Scientist: The target is an acyl carrier protein from Streptomyces: MSQDTTVRAAGTGDDASSGAIVTDVMVTITGLPPEVCARPTAALANDLGVDSLQLLEIVETLQGRLGIVVADEVTARVRSVADLQDAVARLMAPAS

The starting design is a 93-residue minibinder: DDDDDDDEDDEEFRKYLKKLKKPDREKAEEFVRNLKRLRRRKKRSKGGSALIRRLAPRLANRMIRFFAELLPGVPEEELKRVLRKRVRIAFRN

In silico complex, binder last:
Amino acid sequence: MSQDTTVRAAGTGDDASSGAIVTDVMVTITGLPPEVCARPTAALANDLGVDSLQLLEIVETLQGRLGIVVADEVTARVRSVADLQDAVARLMAPAS
Amino acid sequence: DDDDDDDEDDEEFRKYLKKLKKPDREKAEEFVRNLKRLRRRKKRSKGGSALIRRLAPRLANRMIRFFAELLPGVPEEELKRVLRKRVRIAFRN
Repeated sequence: MSQDTTVRAAGTGDDASSGAIVTDVMVTITGLPPEVCARPTAALANDLGVDSLQLLEIVETLQGRLGIVVADEVTARVRSVADLQDAVARLMAPAS
Repeated sequence: DDDDDDDEDDEEFRKYLKKLKKPDREKAEEFVRNLKRLRRRKKRSKGGSALIRRLAPRLANRMIRFFAELLPGVPEEELKRVLRKRVRIAFRN
């Protein structure tokens, strides 16, 4: 493709790619509104009530939809919505 | 209901569970309850078992890391052994 893929701002999930998919999967698994699931500073457990099973359902669903592998050590570090979004964005990068 | 007192059959798990502070113990118990919920989903959703088969070991691994962060003096291999045993107990039919 062109070298101007601009994966910084436009390509990191603002164009209905990984970020939008993360929000959609969270809405599907948790039943919470999209604006809540998209708040970067929200704590998954404390603010959104995402429990240990829901987190893994979200992760497993994202793996299937995005073709990524989210290792257990990565999942263990995910605390907030931003953490999840960042982890997915990093895993979507070609250099894995 | 099959998820009543599985914890009392597993002395090693109970030993480590008792070392946790109350909020952390609640989270540990949540892991166990979620394993039991996943077993119930497995019984109901035979067509969806591929996701469930992937979820069970991932939930166990997350539980192991949770305990390892809170009990750094216990070798991770010891926690893995104990918690994987707890997982097998939770998935017993």

How does it sit?

Colleague: The binder's second helix lies against target D51, S52, L53 and E57, while its third runs across target L56 and E60 toward D72 and A76. Leucines cover the target's leucines, and arginines meet its acidic side chains. All structures here are computed, and each effect on binding is a judgment from a modelled interface, not a measurement.

Scientist: What does R54Y do, in the binder's third helix?

Colleague: Predicted affinity decreases. R54 forms a salt bridge with target E60, which neutral tyrosine cannot replace. The variant has no reliable pose, so that explanation is an inference.

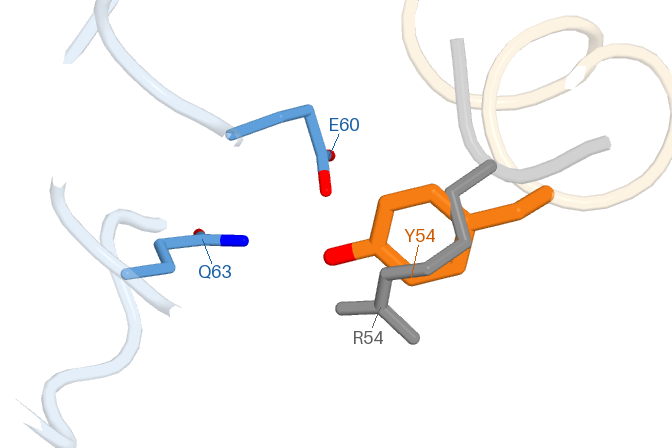
R54Y overlaid on the earlier pose near target E60 and Q63, with the old side chain gray, the new orange and target residues blue. In every panel, a dashed line is a polar contact in that particular model; a bond that most other predictions lack is treated as absent in the text.

Scientist: And N61S, further along that helix?

Colleague: It falls far behind in the prediction, with no dependable placement. N61 hydrogen-bonds to target D72, and serine may be too short to reach it.

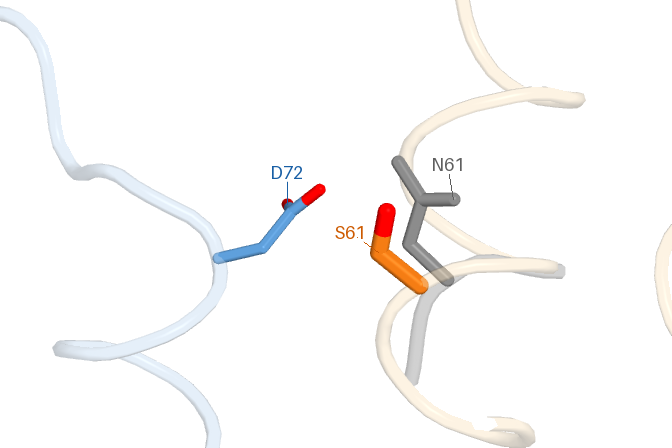
N61S overlaid on the earlier pose beside target D72.

Scientist: What about L59W, also in the third helix?

Colleague: The modelled interface deteriorates sharply. Binder L59 rests against target L56. Tryptophan's double ring may fit poorly there, though its pose is too uncertain to tell.

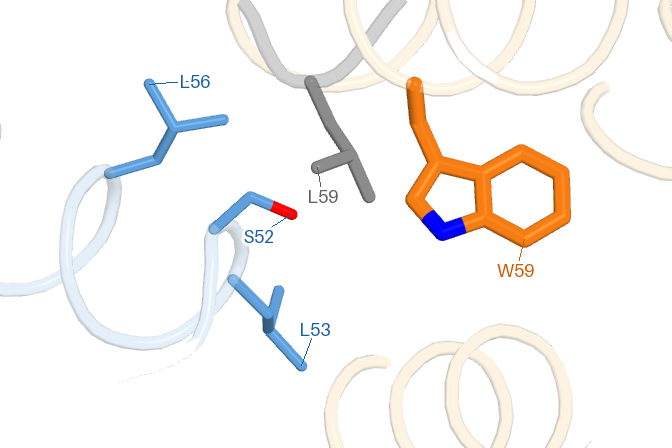
L59W with target S52, L53 and L56.

Scientist: How does L55F fare, one turn earlier?

Colleague: It ranks far lower and has no trustworthy pose. Binder L55 nestles against target L56, E57 and E60. Phenylalanine is also hydrophobic, so its rigid, larger shape is the likelier problem.

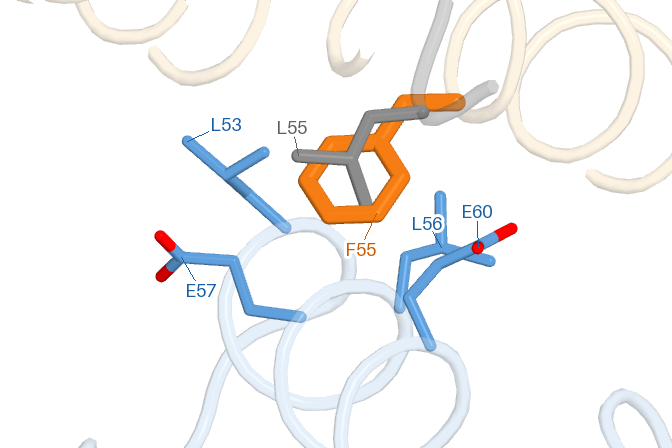
L55F with target L53, L56, E57 and E60.

Scientist: The next round combines E30N/R54L/N61Q/R62I, across both contacting helices.

Colleague: That is predicted to bind much worse. In the starting design, binder E30 hydrogen-bonds to target S52, R54 pairs with target E60, N61 bonds to target D72, and R62 grazes target T75 and A76. With all changed and no clear pose, no single mutation can be blamed.

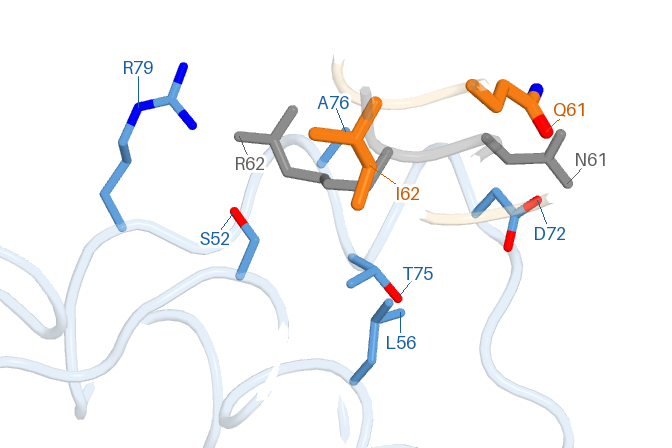
R62I and N61Q with target S52, L56, D72, T75, A76 and R79.

Scientist: Back at binder position 59, what does L59Q do?

Colleague: Predicted affinity drops steeply, and the placement is uncertain. A polar amide is plausibly a poor substitute for leucine against the hydrophobic side chain of target L56.

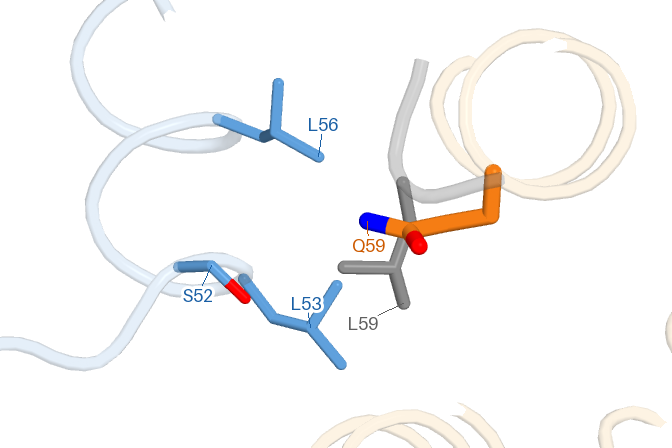
L59Q with target S52, L53 and L56.

Scientist: And R65K, later in the third helix?

Colleague: It comes out far behind in the prediction, without a convincing pose. R65 lies against target A76 and makes no salt bridge. Lysine keeps the positive charge, so charge alone seems insufficient here.

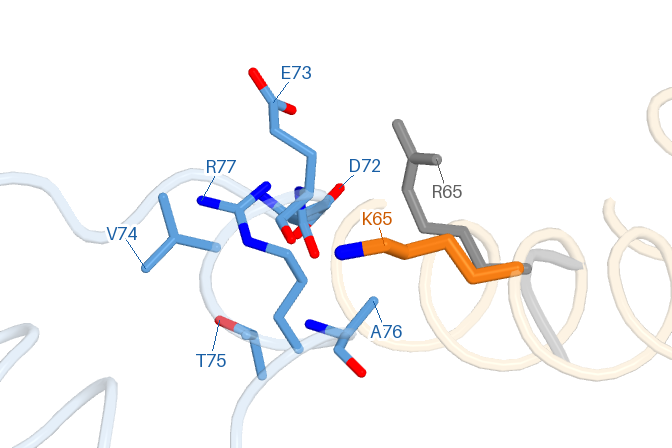
R65K overlaid on the earlier pose near target residues D72 through R77.

Scientist: What about R41M, in the second helix?

Colleague: Predicted affinity is essentially unchanged, so the starting design remains the best design so far. The salt bridge to target E57 disappears, and methionine only brushes target L53 and E57. That charge pair appears dispensable.

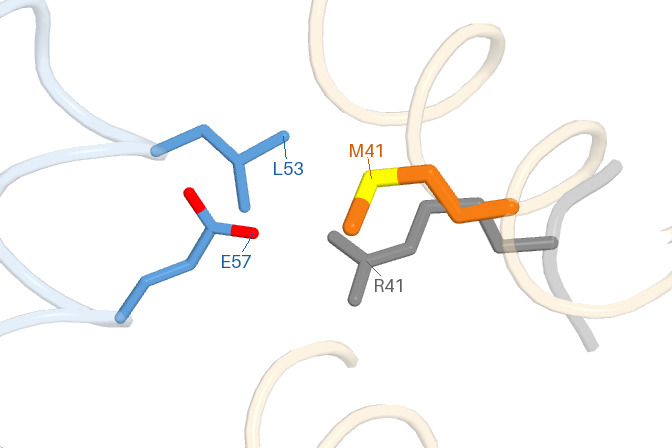
R41M with target L53 and E57.

Scientist: What happens with L59Y?

Colleague: It ranks about level and isn't kept. Tyrosine preserves the contact with target L56, adds packing against target S52 and L53, and hydrogen-bonds to S52. Its ring may supply the nonpolar surface glutamine lacks in a shape that fits better than tryptophan's, but the extra contacts bring no predicted gain.

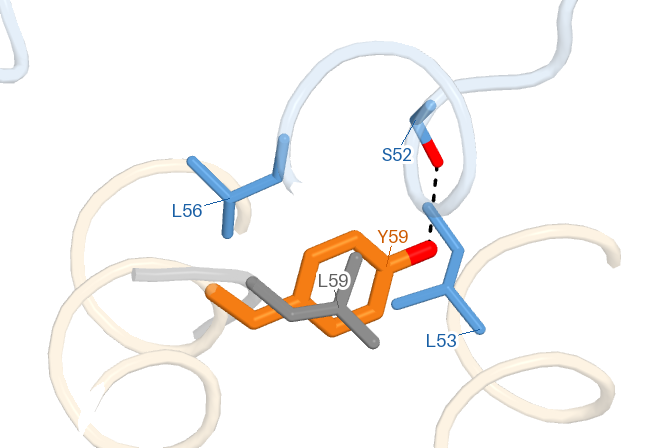
L59Y with target S52, L53 and L56.

Scientist: And E30Y, in the second helix?

Colleague: The modelled interface deteriorates badly, leaving no reliable pose. Binder E30 sits near the like charge of target D51, but it also hydrogen-bonds to both the backbone and side chain of target S52. Those bonds may outweigh the repulsion.

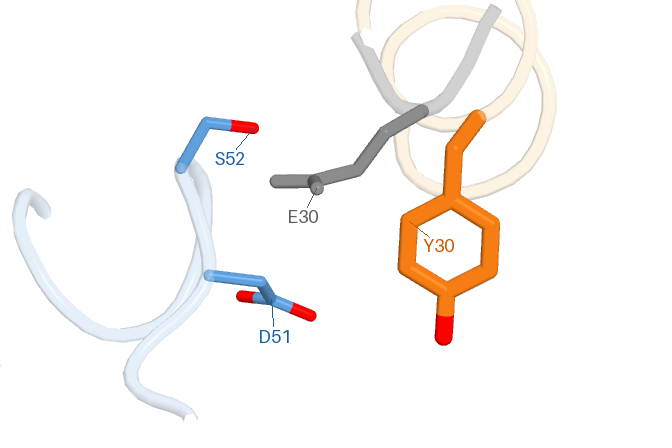
E30Y overlaid on the earlier pose beside target D51 and S52.

Scientist: What does R65I do?

Colleague: Predicted affinity increases greatly, making this the best design so far. Where arginine met only target A76, isoleucine packs against target D72, E73 and A76, and binder R62 now settles onto target T75. Despite the nearby acids, a compact hydrophobic side chain seems to suit this surface better than arginine or lysine.

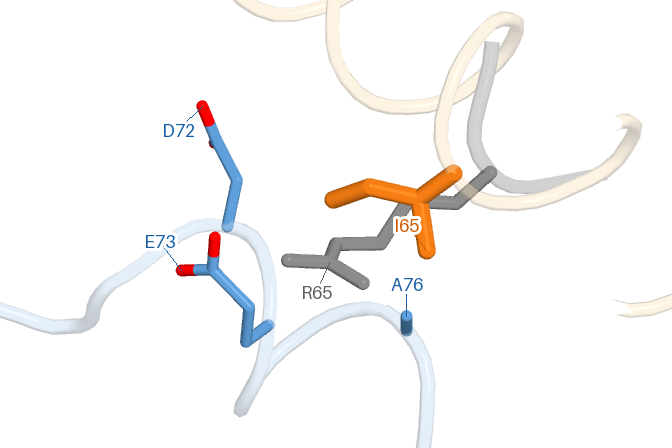
R65I with target D72, E73 and A76.

Scientist: With I65 in place, how does E30L fare?

Colleague: It ranks far lower, with no settled placement. Leucine removes the charge next to target D51, but its side chain cannot hydrogen-bond to target S52. As with tyrosine, losing glutamate's bonds probably matters more.

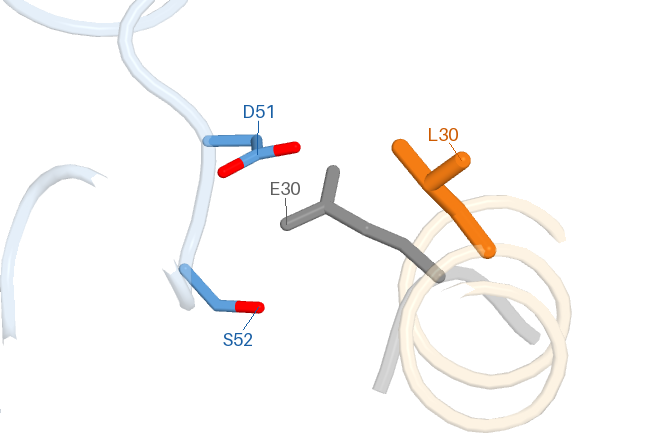
E30L overlaid on the earlier pose beside target D51 and S52.

Scientist: Next is N34Y/L55I/R62W/E69W, spanning the second and third helices.

Colleague: The combination is predicted to bind far worse. Beforehand, binder N34 bonds to target S52 and touches L53, binder L55 covers target L56, E57 and E60, and R62 lies across target L56, T75 and A76. Binder E69 has no lasting contact. The new rings could crowd the interface, but the uncertain pose singles out no cause.

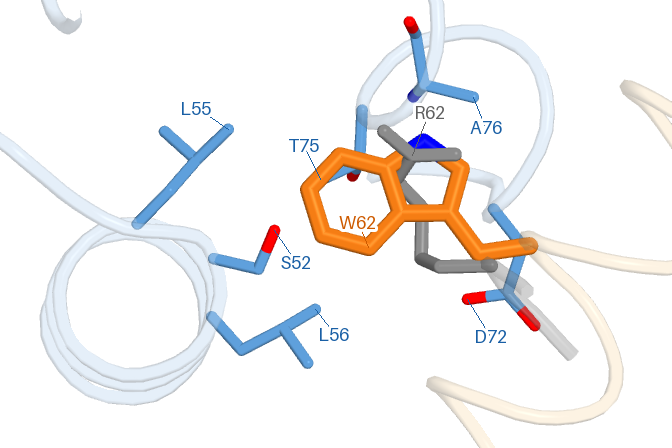
R62W with target S52, L55, L56, D72, T75 and A76.

Scientist: What about P57T, within the third helix?

Colleague: It comes out ahead in the prediction and joins R65I in the best design so far. Neither residue holds a steady contact with the target, so contacts don't explain this. Proline disrupts helical backbone hydrogen bonding, and replacing it may steady the helix.

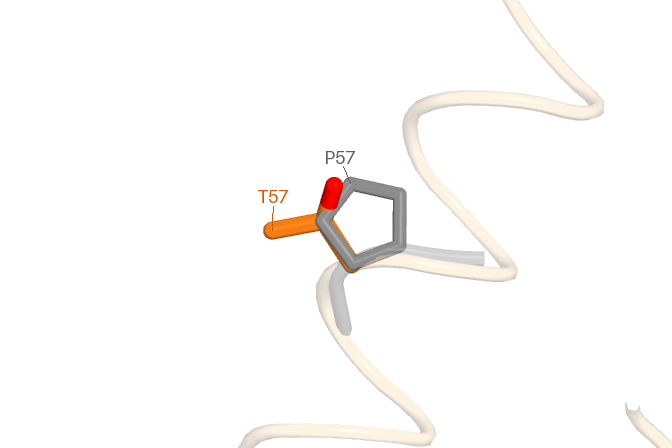
P57T, with no target residue close enough to draw.

Scientist: And I65N on that design?

Colleague: Predicted affinity decreases sharply. Isoleucine packs against target D72 and E73 in that design, whereas asparagine keeps no stable contact. Binder L59 picks up target L53, but binder F31 and N34 lose contacts with target S52, and N61 loses its packing on target D72. Hydrophobic packing at position 65 may help seat the whole binder.

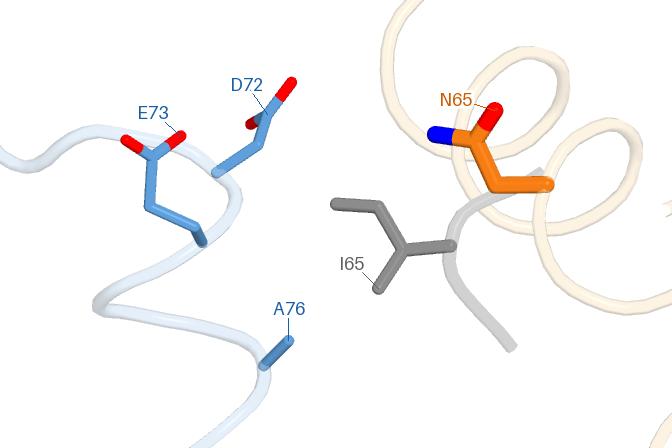
I65N with target D72, E73 and A76.

Scientist: How about D10E/K27Y/R41L/G73N, in the binder's loops and second helix?

Colleague: The modelled interface deteriorates markedly. Binder positions 10 and 73 stay out of steady contact, position 27 still only skims target S52, and L41 gives up the bridge to target E57. Binder R54 gains packing on target E60, but F31 slips off target S52 and R62 off target T75 and A76. R41M tolerated losing that bridge, so it is unlikely to be the whole explanation.

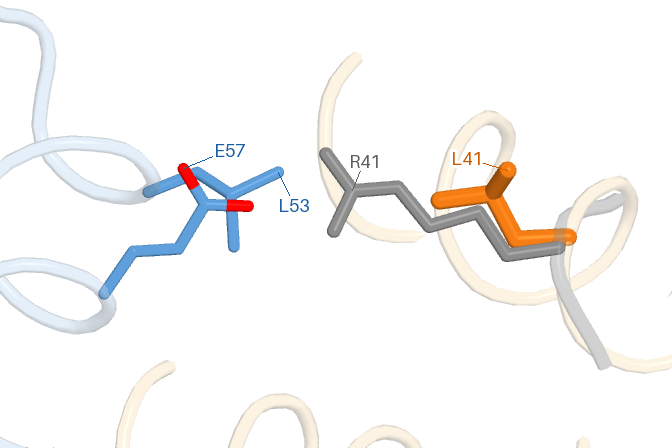
R41L with target L53 and E57.

Scientist: What does D4E/D10T/E11P/R62L do, near the N-terminus and in the third helix?

Colleague: It ranks higher and becomes the best design so far. The N-terminal positions make no steady target contact before or after. Binder L62 keeps arginine's packing on target L56, T75 and A76 and adds D72. Binder R54 also gains packing on target E60, and I65 regains target A76. Leucine plausibly suits this largely nonpolar patch, but no variant separates its effect from the others.

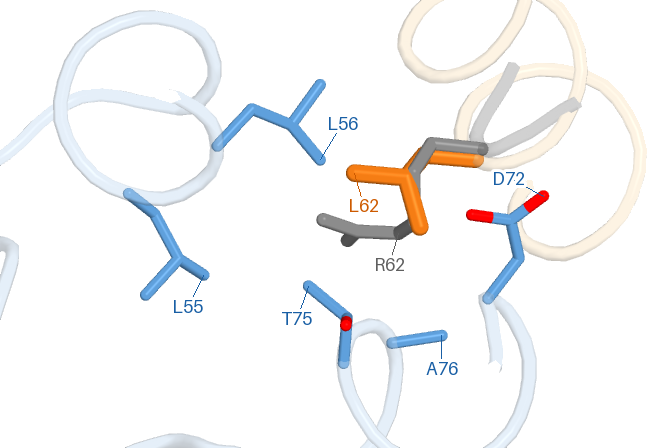
R62L with target L55, L56, D72, T75 and A76.

Scientist: And L51Y, early in the third helix?

Colleague: The prediction barely moves, so binder L51 stays. Leucine and tyrosine both lean on target E60, and the ring finds no new partner.

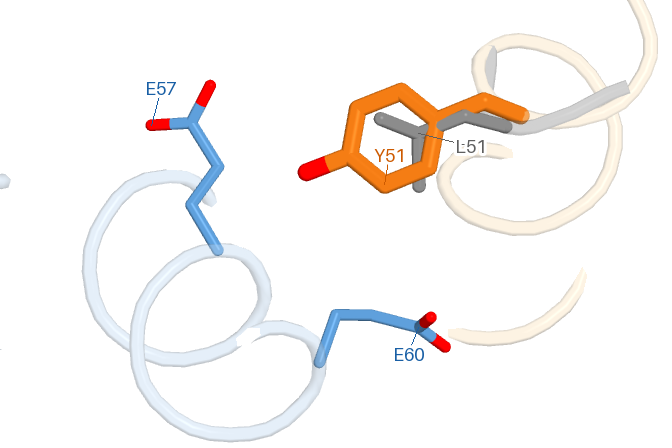
L51Y with target E57 and E60.

Scientist: What about E30H/R54H/N61R/L62W, across both contacting helices?

Colleague: It finishes far behind in the prediction. Binder H30 loses glutamate's contacts with target D51 and S52, and H54 trades the salt bridge with target E60 for a hydrogen bond. R61 forms a salt bridge with target D72. W62 hydrogen-bonds to that same aspartate and reaches target S52 and L55, but leaves target A76. Meanwhile, binder L51 loses target E60 and binder L59 loses target L56. The new contacts apparently fail to offset the losses, though individual effects can't be separated.

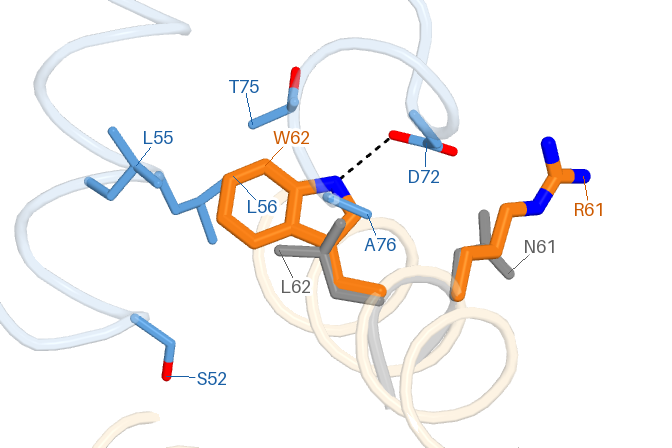
L62W and N61R with target S52, L55, L56, D72, T75 and A76.

Scientist: Which design is best overall?

Colleague: The one carrying D4E/D10T/E11P/P57T/R62L/R65I, which is predicted to bind far better than the start and has a confidently modelled interface. Its sequence is: DDDEDDDEDTPEFRKYLKKLKKPDREKAEEFVRNLKRLRRRKKRSKGGSALIRRLATRLANLMIIFFAELLPGVPEEELKRVLRKRVRIAFRN

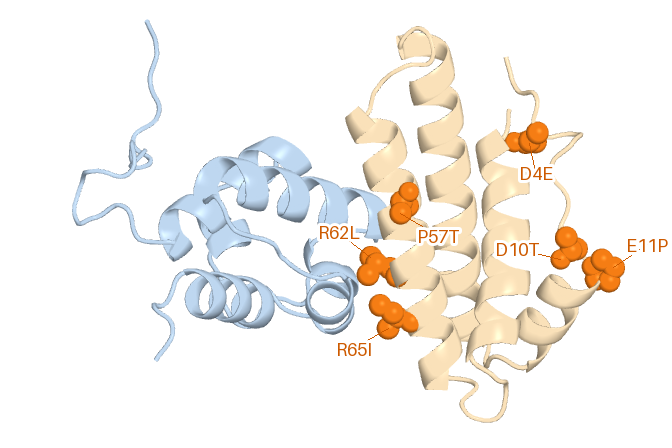
The final complex, with the target pale blue, the binder pale orange and side chains that differ from the start as orange spheres.

Scientist: So what does this target want from a binder?

Colleague: The predictions favor a hydrophobic core with polar contacts around it. Binder leucines at 38, 55, 59 and 62 cover target L53 and L56, with L62 extending to T75 and A76. Isoleucine at binder position 65, against target D72, E73 and A76, gives the clearest single gain, and threonine is preferred to proline at binder position 57.

Around that core, they favor binder E30 bonding to target S52, R54 pairing with target E60, and N61 bonding to target D72. Binder N34 also bonds to target S52, R37 pairs with target D51, and R58 bridges target E60 and D72, though none of these is changed alone. Binder position 41 tolerates methionine, and 51 and 59 tolerate tyrosine, without predicted benefit.

The binder substitutions to avoid, by these predictions, are tyrosine or leucine at 30, tyrosine at 54, phenylalanine at 55, tryptophan or glutamine at 59, serine at 61, and lysine or asparagine at 65. Although the target surface is acidic, snug packing appears to count for more than positive charge at some positions.